Engineer: The target is a nucleotide-binding universal stress protein of the UspA family, from Halobacteria.

Target sequence: MDLLVALDDSEPGWAALEYALEEHPEADITVTHVVDLSESGYGEFAHLGSDTMAERRRERAEELFEEARERATGREPPAEIETELLEGPPATEIIELAAERGVDRICVGSHGRTGVSRILLGSVAERIARRAPVPVTIVR

Starting antibody Fv, numbered sequentially along each chain: VH: QVQLVQSGAEVRKPGASVKVSCKASGDTFSKDRVSWVRQAPGQGLEWMGSIDLLFDSAAYAQKFQGRVTITADESTSTAYMELSSLRSEDTAIYYCARFDLGLVSADSWGKGTLVTVSS VL: DIQMTQSPSTLSASIGDRVTITCRASEGNPKTFAWYQQKPGKAPKLLIYKGSNLQSGAPSRFSGSGSGTDFTLTISSLQPDDFATYYCQQYRRRILTFGGGTKLEIK

Structure prediction before any mutation:
């Protein structure tokens, strides 16, 4: 079973990874994170050049992946995951990676870091659920 | 379960353009990727490009970049392939196919459209 | 773009034979590999998807396998309906690439 987990640094995002590791211990798991470079001009990096902002976001993504690996290897039995950093519109890139890797299922958190969407399904998760060509598990 | 109905045979002169249509039936067209594949007489299959209707984006084979334009009209469930600057080597059957991202393959094909380029 | 080498280009075989057709891709993986059958005057038909999965309605005598960049289509016992041209396909980074084809003929 080949499984794709879309991870960000949010409670539902980490819950999606933990669900995948717990419920599918024999699966080949790829953990992905998508950097949306169109957003980089509005955040804490707004004063930096586009190359510098991209570098900073990649560094943060690698920190995220290292934490994901630590959680996977800390299990009994230890699990190994692959990681993939993507750039672009999140739902689009996740679905394309799922196709490229020929995955059997996608796991995603119900929303991202913003508290505004805690009751409603986040826009990325909704787009994946409506449009993915494989089963999608949405974790809260 | 998707059925693809293609437009009829075309005859063109060198230097002209041709536009082939592919109408999908069924209730999942907006989620589909449509691929265009041609086959010259006695030759193999050659991918030209695809359009992803959900993301309104097209990808093209390097060989056809600049000569092919693939578009879609969601309201009529129809995809189009336009090939410009035609040459005799472009004489071929042009297929549309539904590319299923879950199968990572083309699981439904139109019957093909013969395009003949002759002076 | 991916380079695909399909062999043989033509294969003569008898009914009942075990037939093997191979493809080698310059890059890619088994999970994005497919096989198609095409009869004269007809559109291609999907046989095997994601390397080894038999398409619904395809005969069980067809099987696909592969590792790395080497892929095979096997027909365990050739039937009259199997005389056709076969194409492999790889998908990568939104690009489709087909092999050159193998024409399977009656010996």
């Amino acid at each position: 079973m080949d499984l794709l987990v879309a991870l960000d640094d949010s409670e539902p995002g980490w819950a999606a990874l933990e669900y995948a590791l717990e419920e599918h211990p024999e699966a080949d798991i790829t953990v992905t994170h998508v950097v949306d470079l169109s957003e980089s001009g509005y955040g804490e990096f707004a004063h930096l050049g586009s190359d510098t902002m991209a570098e900073r976001r990649r560094e943060r993504a690698e920190e995220l992946f290292e934490e994901a690996r630590e959680r996977a290897t800390g299990r009994e039995p230890p699990a190994e995951i692959e990681t993939e950093l993507l750039e672009g519109p999140p739902a689009t890139e996740i679905i394309e990676l799922a196709a490229e890797r020929g995955v059997d299922r996608i796991c995603v958190g119900s929303h991202g870091r913003t508290g505004v969407s805690r009751i409603l399904l986040g826009s990325v998760a909704e787009r994946i659920a409506r449009r993915a060509p494989v089963p999608v598990t949405i974790v809260r | 379960q998707v059925q693809l109905v293609q437009s009829g045979a075309e005859v063109r002169k060198p230097g002209a353009s041709v536009k082939v249509s592919c109408k999908a039936s069924g209730d999942t067209f907006s989620k589909d990727r449509v691929s265009w594949v041609r086959q010259a007489p006695g030759q193999g299959l050659e991918w030209m490009g695809s359009i992803d209707l959900l993301f309104d984006s097209a990808a093209y084979a390097q060989k056809f970049q600049g000569r092919v334009t693939i578009t879609a009209d969601e309201s009529t469930s129809t995809a189009y392939m336009e090939l410009s600057s035609l040459r005799s080597e472009d004489t071929a059957i042009y297929y549309c196919a539904r590319f299923d991202l879950g199968l990572v393959s083309a699981d439904s094909w139109g019957k093909g459209t013969l395009v003949t380029v002759s002076s | 773009d991916i380079q695909m080498t399909q062999s043989p280009s033509t294969l003569s075989a008898s009914i009942g034979d075990r037939v093997t057709i191979t493809c080698r891709a310059s890059e890619g993986n088994p999970k994005t590999f497919a096989w198609y059958q095409q009869k004269p005057g007809k559109a291609p038909k999907l046989l095997i998807y994601k390397g080894s999965n038999l398409q619904s309605g395809a005969p069980s005598r067809f099987s696909g396998s592969g590792s790395g960049t080497d892929f095979t289509l096997t027909i365990s016992s050739l039937q009259p309906d199997d005389f056709a041209t076969y194409y492999c396909q790889q998908y990568r980074r939104r690009i489709l690439t087909f092999g050159g084809g193998t024409k399977l003929e009656i010996k």

Analyst: All structures and binding outcomes here are predictions, with no affinity measurements behind them.

Engineer: What does VH Leu54→Ile + Phe55→Leu do in CDR-H2?

Analyst: Leu54 rests against target Arg131, with a backbone hydrogen bond to it, and Phe55 lies on target Thr92 and Ile95. The pair is predicted to stabilize the complex and becomes the working design. Ile54 loses the hydrogen bond but touches both Arg130 and Arg131, while Leu55 keeps the old contacts and adds Arg131. Branched aliphatic side chains may fit these helices better, though neither substitution can take the credit alone.

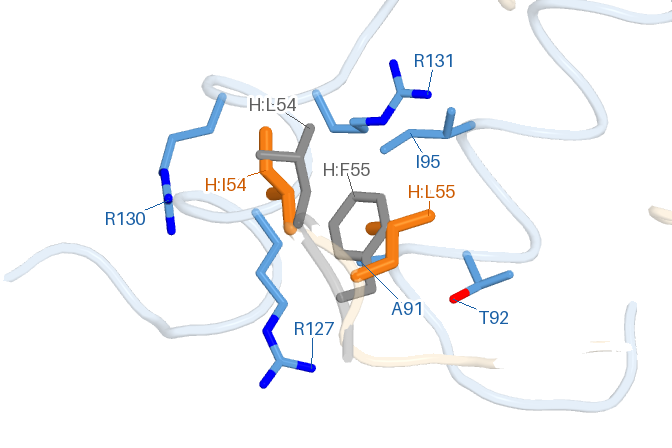
VH Leu54→Ile + Phe55→Leu near target Thr92, Ile95, Arg130 and Arg131, with the old binder overlaid on the new pose, old side chains gray, new ones orange and target residues blue. Here and below, any dashes link polar atoms that lie close in one sampled model; a bond that most other predictions lack is treated as absent in the text.

Engineer: How about VH Leu101→Tyr in CDR-H3?

Analyst: Leu101 nestles against target Arg131 and Pro133. The substitution is predicted to be harmful. Tyrosine keeps both contacts, reaches Ile95 and hydrogen-bonds to Glu96, so the contacts alone don't explain the loss. A rigid ring may suit this spot less well than leucine.

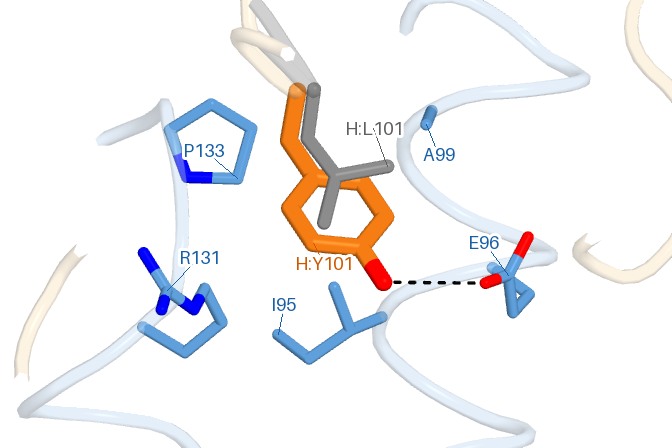
VH Leu101→Tyr among target Ile95, Glu96, Arg131 and Pro133.

Engineer: And VL Lys31→Phe in CDR-L1?

Analyst: In the working design, this lysine leans on Gly102 in a target loop. The mutant is predicted to be harmless but no better, so lysine stays. The ring touches target Arg101 as well as Gly102, which suggests there is room here but little reward for filling it.

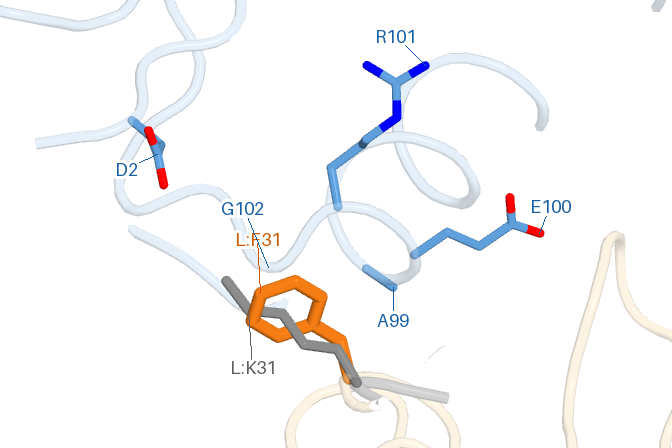
VL Lys31→Phe beside target Arg101 and Gly102.

Engineer: What happens with VH Leu101→Asp?

Analyst: This replaces the leucine lying on target Arg131 and Pro133. It is predicted to destabilize the complex severely, and no reliable binding pose emerges. Despite the nearby arginine, aspartate probably gives up too much nonpolar contact and is costly to remove from water.

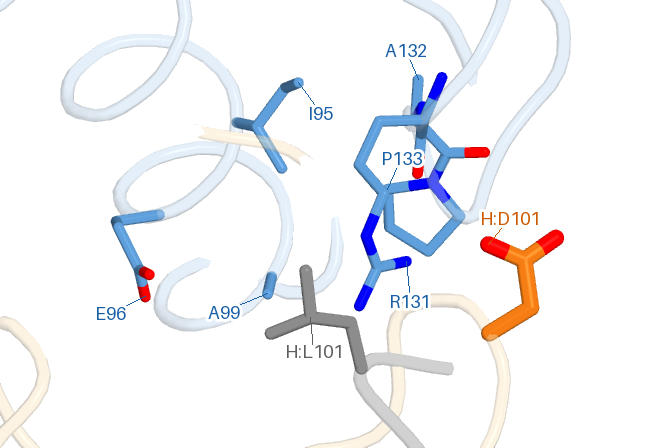
VH Leu101→Asp overlaid on the earlier pose, near target Glu96, Arg131 and Pro133.

Engineer: What about VH Asp32→Tyr + Leu101→Gln?

Analyst: Asp32, in CDR-H1, only grazes target Arg131, while Leu101 sits against that arginine and Pro133. Together the substitutions are predicted to be very harmful, leaving the antibody's placement uncertain. Losing leucine's hydrophobic contact is a plausible cause, but this mutant cannot separate the two changes.

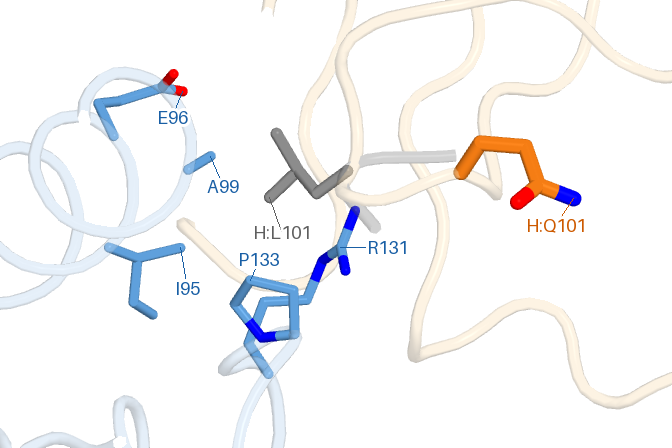
The VH Leu101→Gln part of the pair, overlaid on the earlier pose near target Ile95, Arg131 and Pro133.

Engineer: How does VH Gly102→Trp fare?

Analyst: This CDR-H3 glycine just brushes target Pro133. Tryptophan is predicted to leave stability about the same and is not adopted. It spreads over target Pro133 and Val134, so the site seems open enough for bulk, without any net benefit.

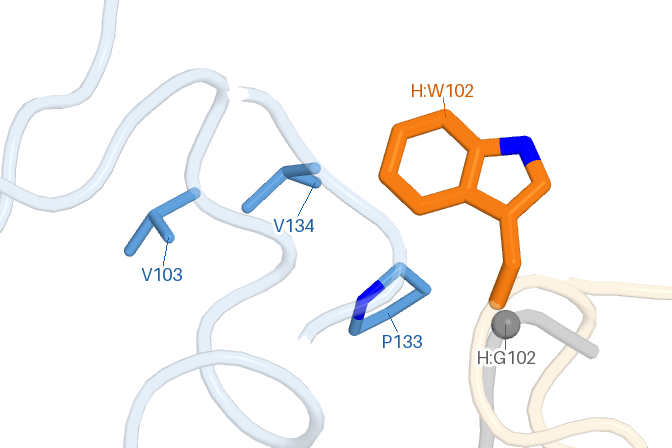
VH Gly102→Trp beside target Pro133 and Val134.

Engineer: And VH Leu101→Gln by itself?

Analyst: Here only the leucine against target Arg131 and Pro133 changes. The mutant is predicted to be strongly destabilizing, again without a trustworthy pose. Glutamine alone is therefore enough to account for the double mutant's result. It is uncharged and close to leucine in size, so polarity looks like the problem.

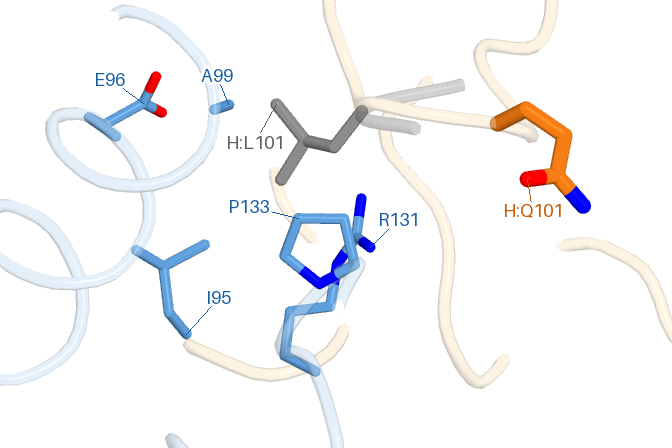
VH Leu101→Gln overlaid on the earlier pose, near target Ile95, Arg131 and Pro133.

Engineer: What comes of VH Gly102→Thr + VL Arg92→His?

Analyst: Both old residues make only glancing contact, the glycine with target Pro133 and the CDR-L3 arginine with target Glu100. The combination is predicted to be neutral, and the working design stands. Threonine hydrogen-bonds to the Pro133 backbone and histidine to Glu100. Such bonds may simply replace ones made with water.

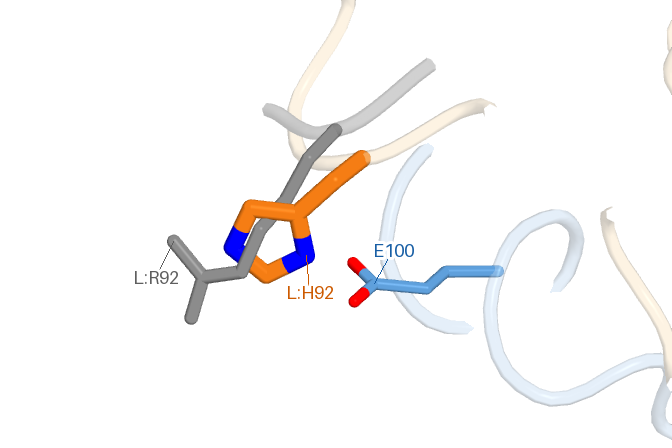
The VL Arg92→His part of the pair, beside target Glu100.

Engineer: What does VH Leu101→Phe give?

Analyst: The leucine's partners are again target Arg131 and Pro133. Phenylalanine is predicted to be very harmful, with no dependable pose. Hydrophobicity alone is apparently not enough, and shape matters too. Tyrosine's milder loss may reflect its hydrogen bond to target Glu96, which phenylalanine cannot make.

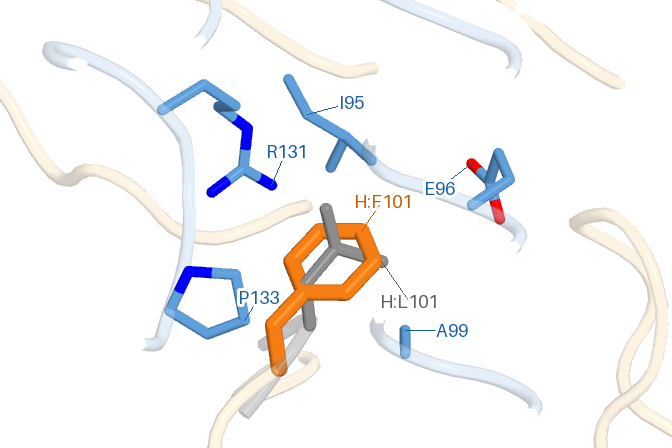
VH Leu101→Phe among target Ile95, Glu96, Arg131 and Pro133.

Engineer: And VH Asp32→Gln?

Analyst: Asp32 has only marginal contact with target Arg131. The substitution is predicted to make no real difference and is left out. Glutamine stays just as peripheral, and although VL Arg94 gains a salt bridge to target Glu93, no advantage follows. The negative charge here seems dispensable.

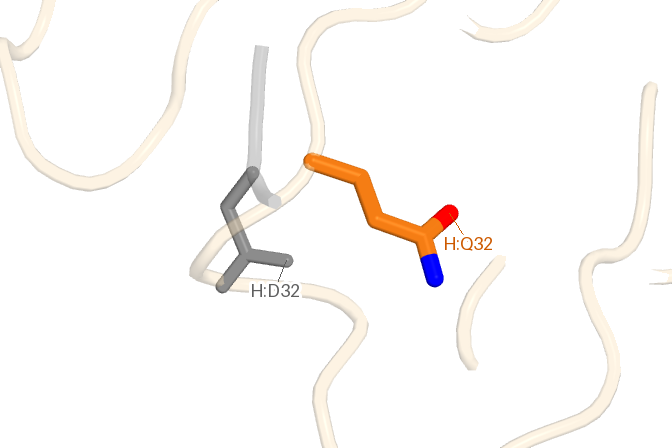
VH Asp32→Gln, with no target residue close enough to be drawn.

Engineer: How about VH Leu101→Trp?

Analyst: The largest side chain replaces the leucine on target Arg131 and Pro133. It is predicted to destabilize the complex greatly, and the binding arrangement becomes uncertain. As with the other aromatics, a broad, flat ring probably fits poorly between the target's helix and loop.

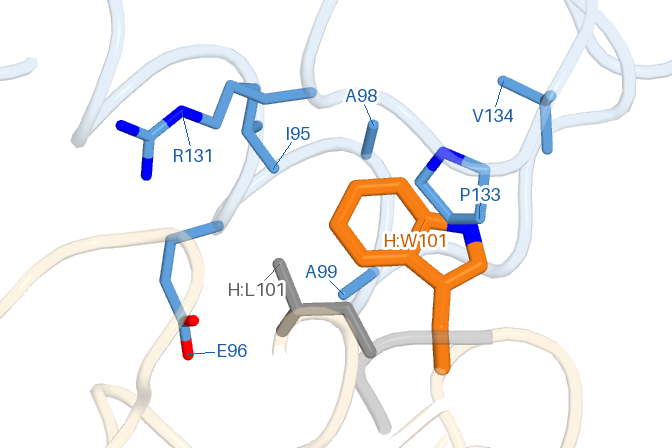
VH Leu101→Trp among target Ile95, Ala99, Arg131 and Pro133.

Engineer: What is the effect of VL Lys31→Ser?

Analyst: The lysine rests on target Gly102. Serine is predicted to be harmless, with no gain, so it is not kept. It hydrogen-bonds to the backbone of target Glu100 while VL Asn29 loses its own bond there, which looks like an even exchange.

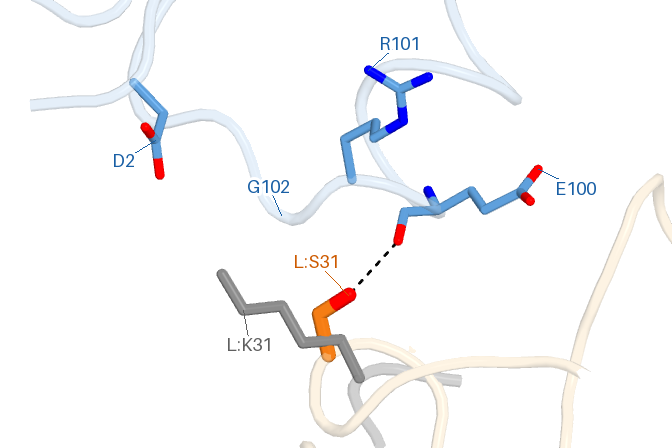
VL Lys31→Ser near target Glu100, Arg101 and Gly102.

Engineer: And VH Leu55→Tyr + VL Tyr91→Glu?

Analyst: Leu55 contacts target Thr92, Ile95 and Arg131, and Tyr91, in CDR-L3, hydrogen-bonds to target Glu96. This mutant is predicted to be severely harmful and has no credible pose. The new glutamate could repel Glu96, and the new tyrosine could crowd the helix. Either or both may be responsible.

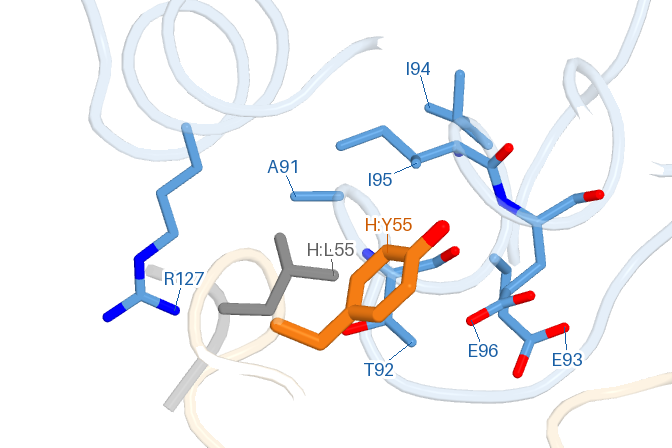
The VH Leu55→Tyr part of the pair, overlaid on the earlier pose near target Thr92, Ile95 and Arg127.

Engineer: What about VH Leu55→Phe + VL Lys31→Arg?

Analyst: The leucine covers target Thr92, Ile95 and Arg131, and the lysine touches target Gly102. The pair is predicted to destabilize the complex sharply, with no convincing pose. VL position 31 tolerates phenylalanine and serine, so suspicion falls on VH Phe55. Yet the starting design accommodates that ring beside Leu54. It may sit badly beside Ile54, but arginine cannot be ruled out.

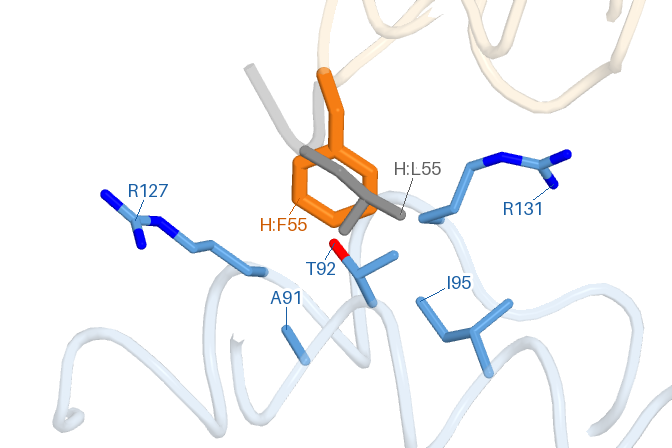
The VH Leu55→Phe part of the pair, near target Thr92, Ile95 and Arg131.

Engineer: How does VH Gly102→Ala do?

Analyst: The glycine skims target Pro133. Alanine is predicted to be helpful and joins the working design. It makes hardly any contact either, so the interface doesn't explain the gain. A methyl group may steady CDR-H3, while tryptophan and threonine may carry costs that cancel such a benefit, but that is conjecture.

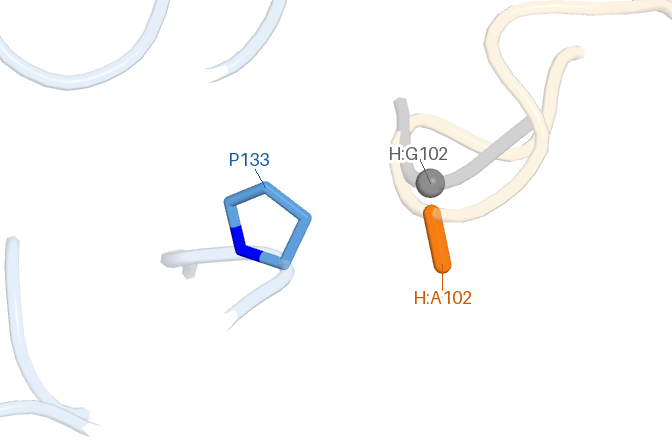
VH Gly102→Ala beside target Pro133.

Engineer: And VL Gly51→Ala + Tyr91→His?

Analyst: Gly51, in CDR-L2, has no consistent target contact, and Tyr91 hydrogen-bonds to target Glu96. The pair is predicted to stabilize the complex and is carried forward. Histidine keeps the hydrogen bond, and alanine makes no lasting contact. VL Arg94 gains a backbone hydrogen bond to Glu96, while VL Lys31 loses a salt bridge to target Asp2 and settles against Arg101. A smaller ring or a stiffer loop could favor this arrangement, but their shares are unknown.

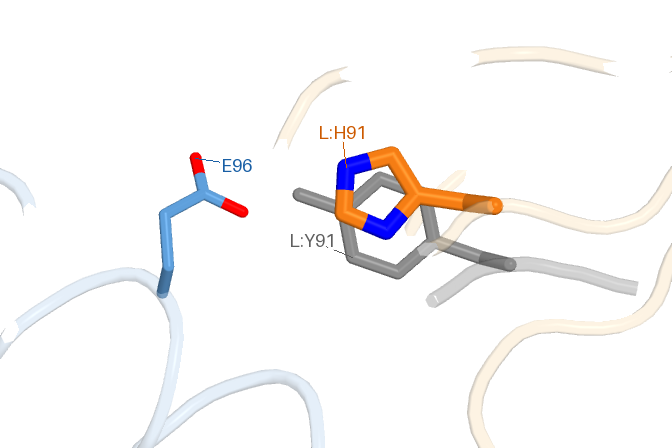
The VL Tyr91→His part of the pair, beside target Glu96.

Engineer: Which design is best overall?

Analyst: The one carrying VH Leu54→Ile + Phe55→Leu + Gly102→Ala and VL Gly51→Ala + Tyr91→His. It is predicted to bind far better than the starting design, although confidence in its interface is only moderate.

Its sequence is: VH: QVQLVQSGAEVRKPGASVKVSCKASGDTFSKDRVSWVRQAPGQGLEWMGSIDLILDSAAYAQKFQGRVTITADESTSTAYMELSSLRSEDTAIYYCARFDLALVSADSWGKGTLVTVSS VL: DIQMTQSPSTLSASIGDRVTITCRASEGNPKTFAWYQQKPGKAPKLLIYKASNLQSGAPSRFSGSGSGTDFTLTISSLQPDDFATYYCQQHRRRILTFGGGTKLEIK

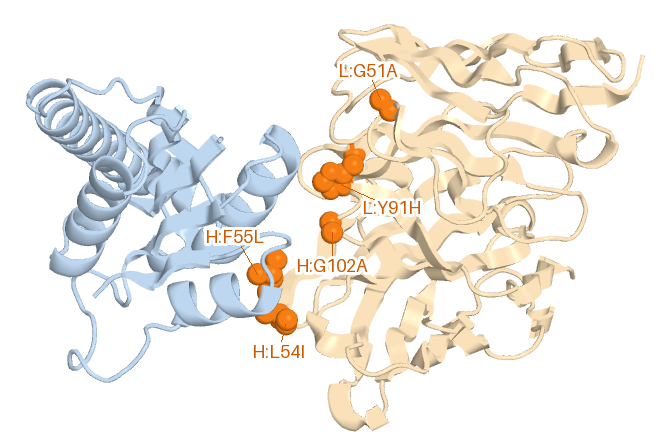
The whole final complex, with the target pale blue, the binder pale orange and side chains that differ from the start as orange spheres.

Engineer: So what does this target want from a binder?

Analyst: The predictions favor branched aliphatic side chains on a mostly helical patch. VH Leu101 lies against target Arg131 and Pro133, and every replacement tried, whether charged, polar or aromatic, is predicted to weaken binding. VH Ile54 covers target Arg127, Arg130 and Arg131, and VH Leu55 covers Ala91, Thr92, Ile95 and Arg131.

Around that core, the modelled interface has complementary polar partners. Target Glu96 takes a salt bridge from VH Arg33 and a hydrogen bond from VL His91, target Glu93 pairs with VL Arg93, and target Arg131 with VH Asp52. Alanine is favored at VH 102, whereas extra bulk or hydrogen bonds at the edges bring no predicted gain.

Above all, the predictions argue against replacing VH Leu101. Less certainly, because the evidence comes from paired substitutions, they discourage an aromatic at VH 55 beside Ile54 and an acid at VL 91 facing target Glu96.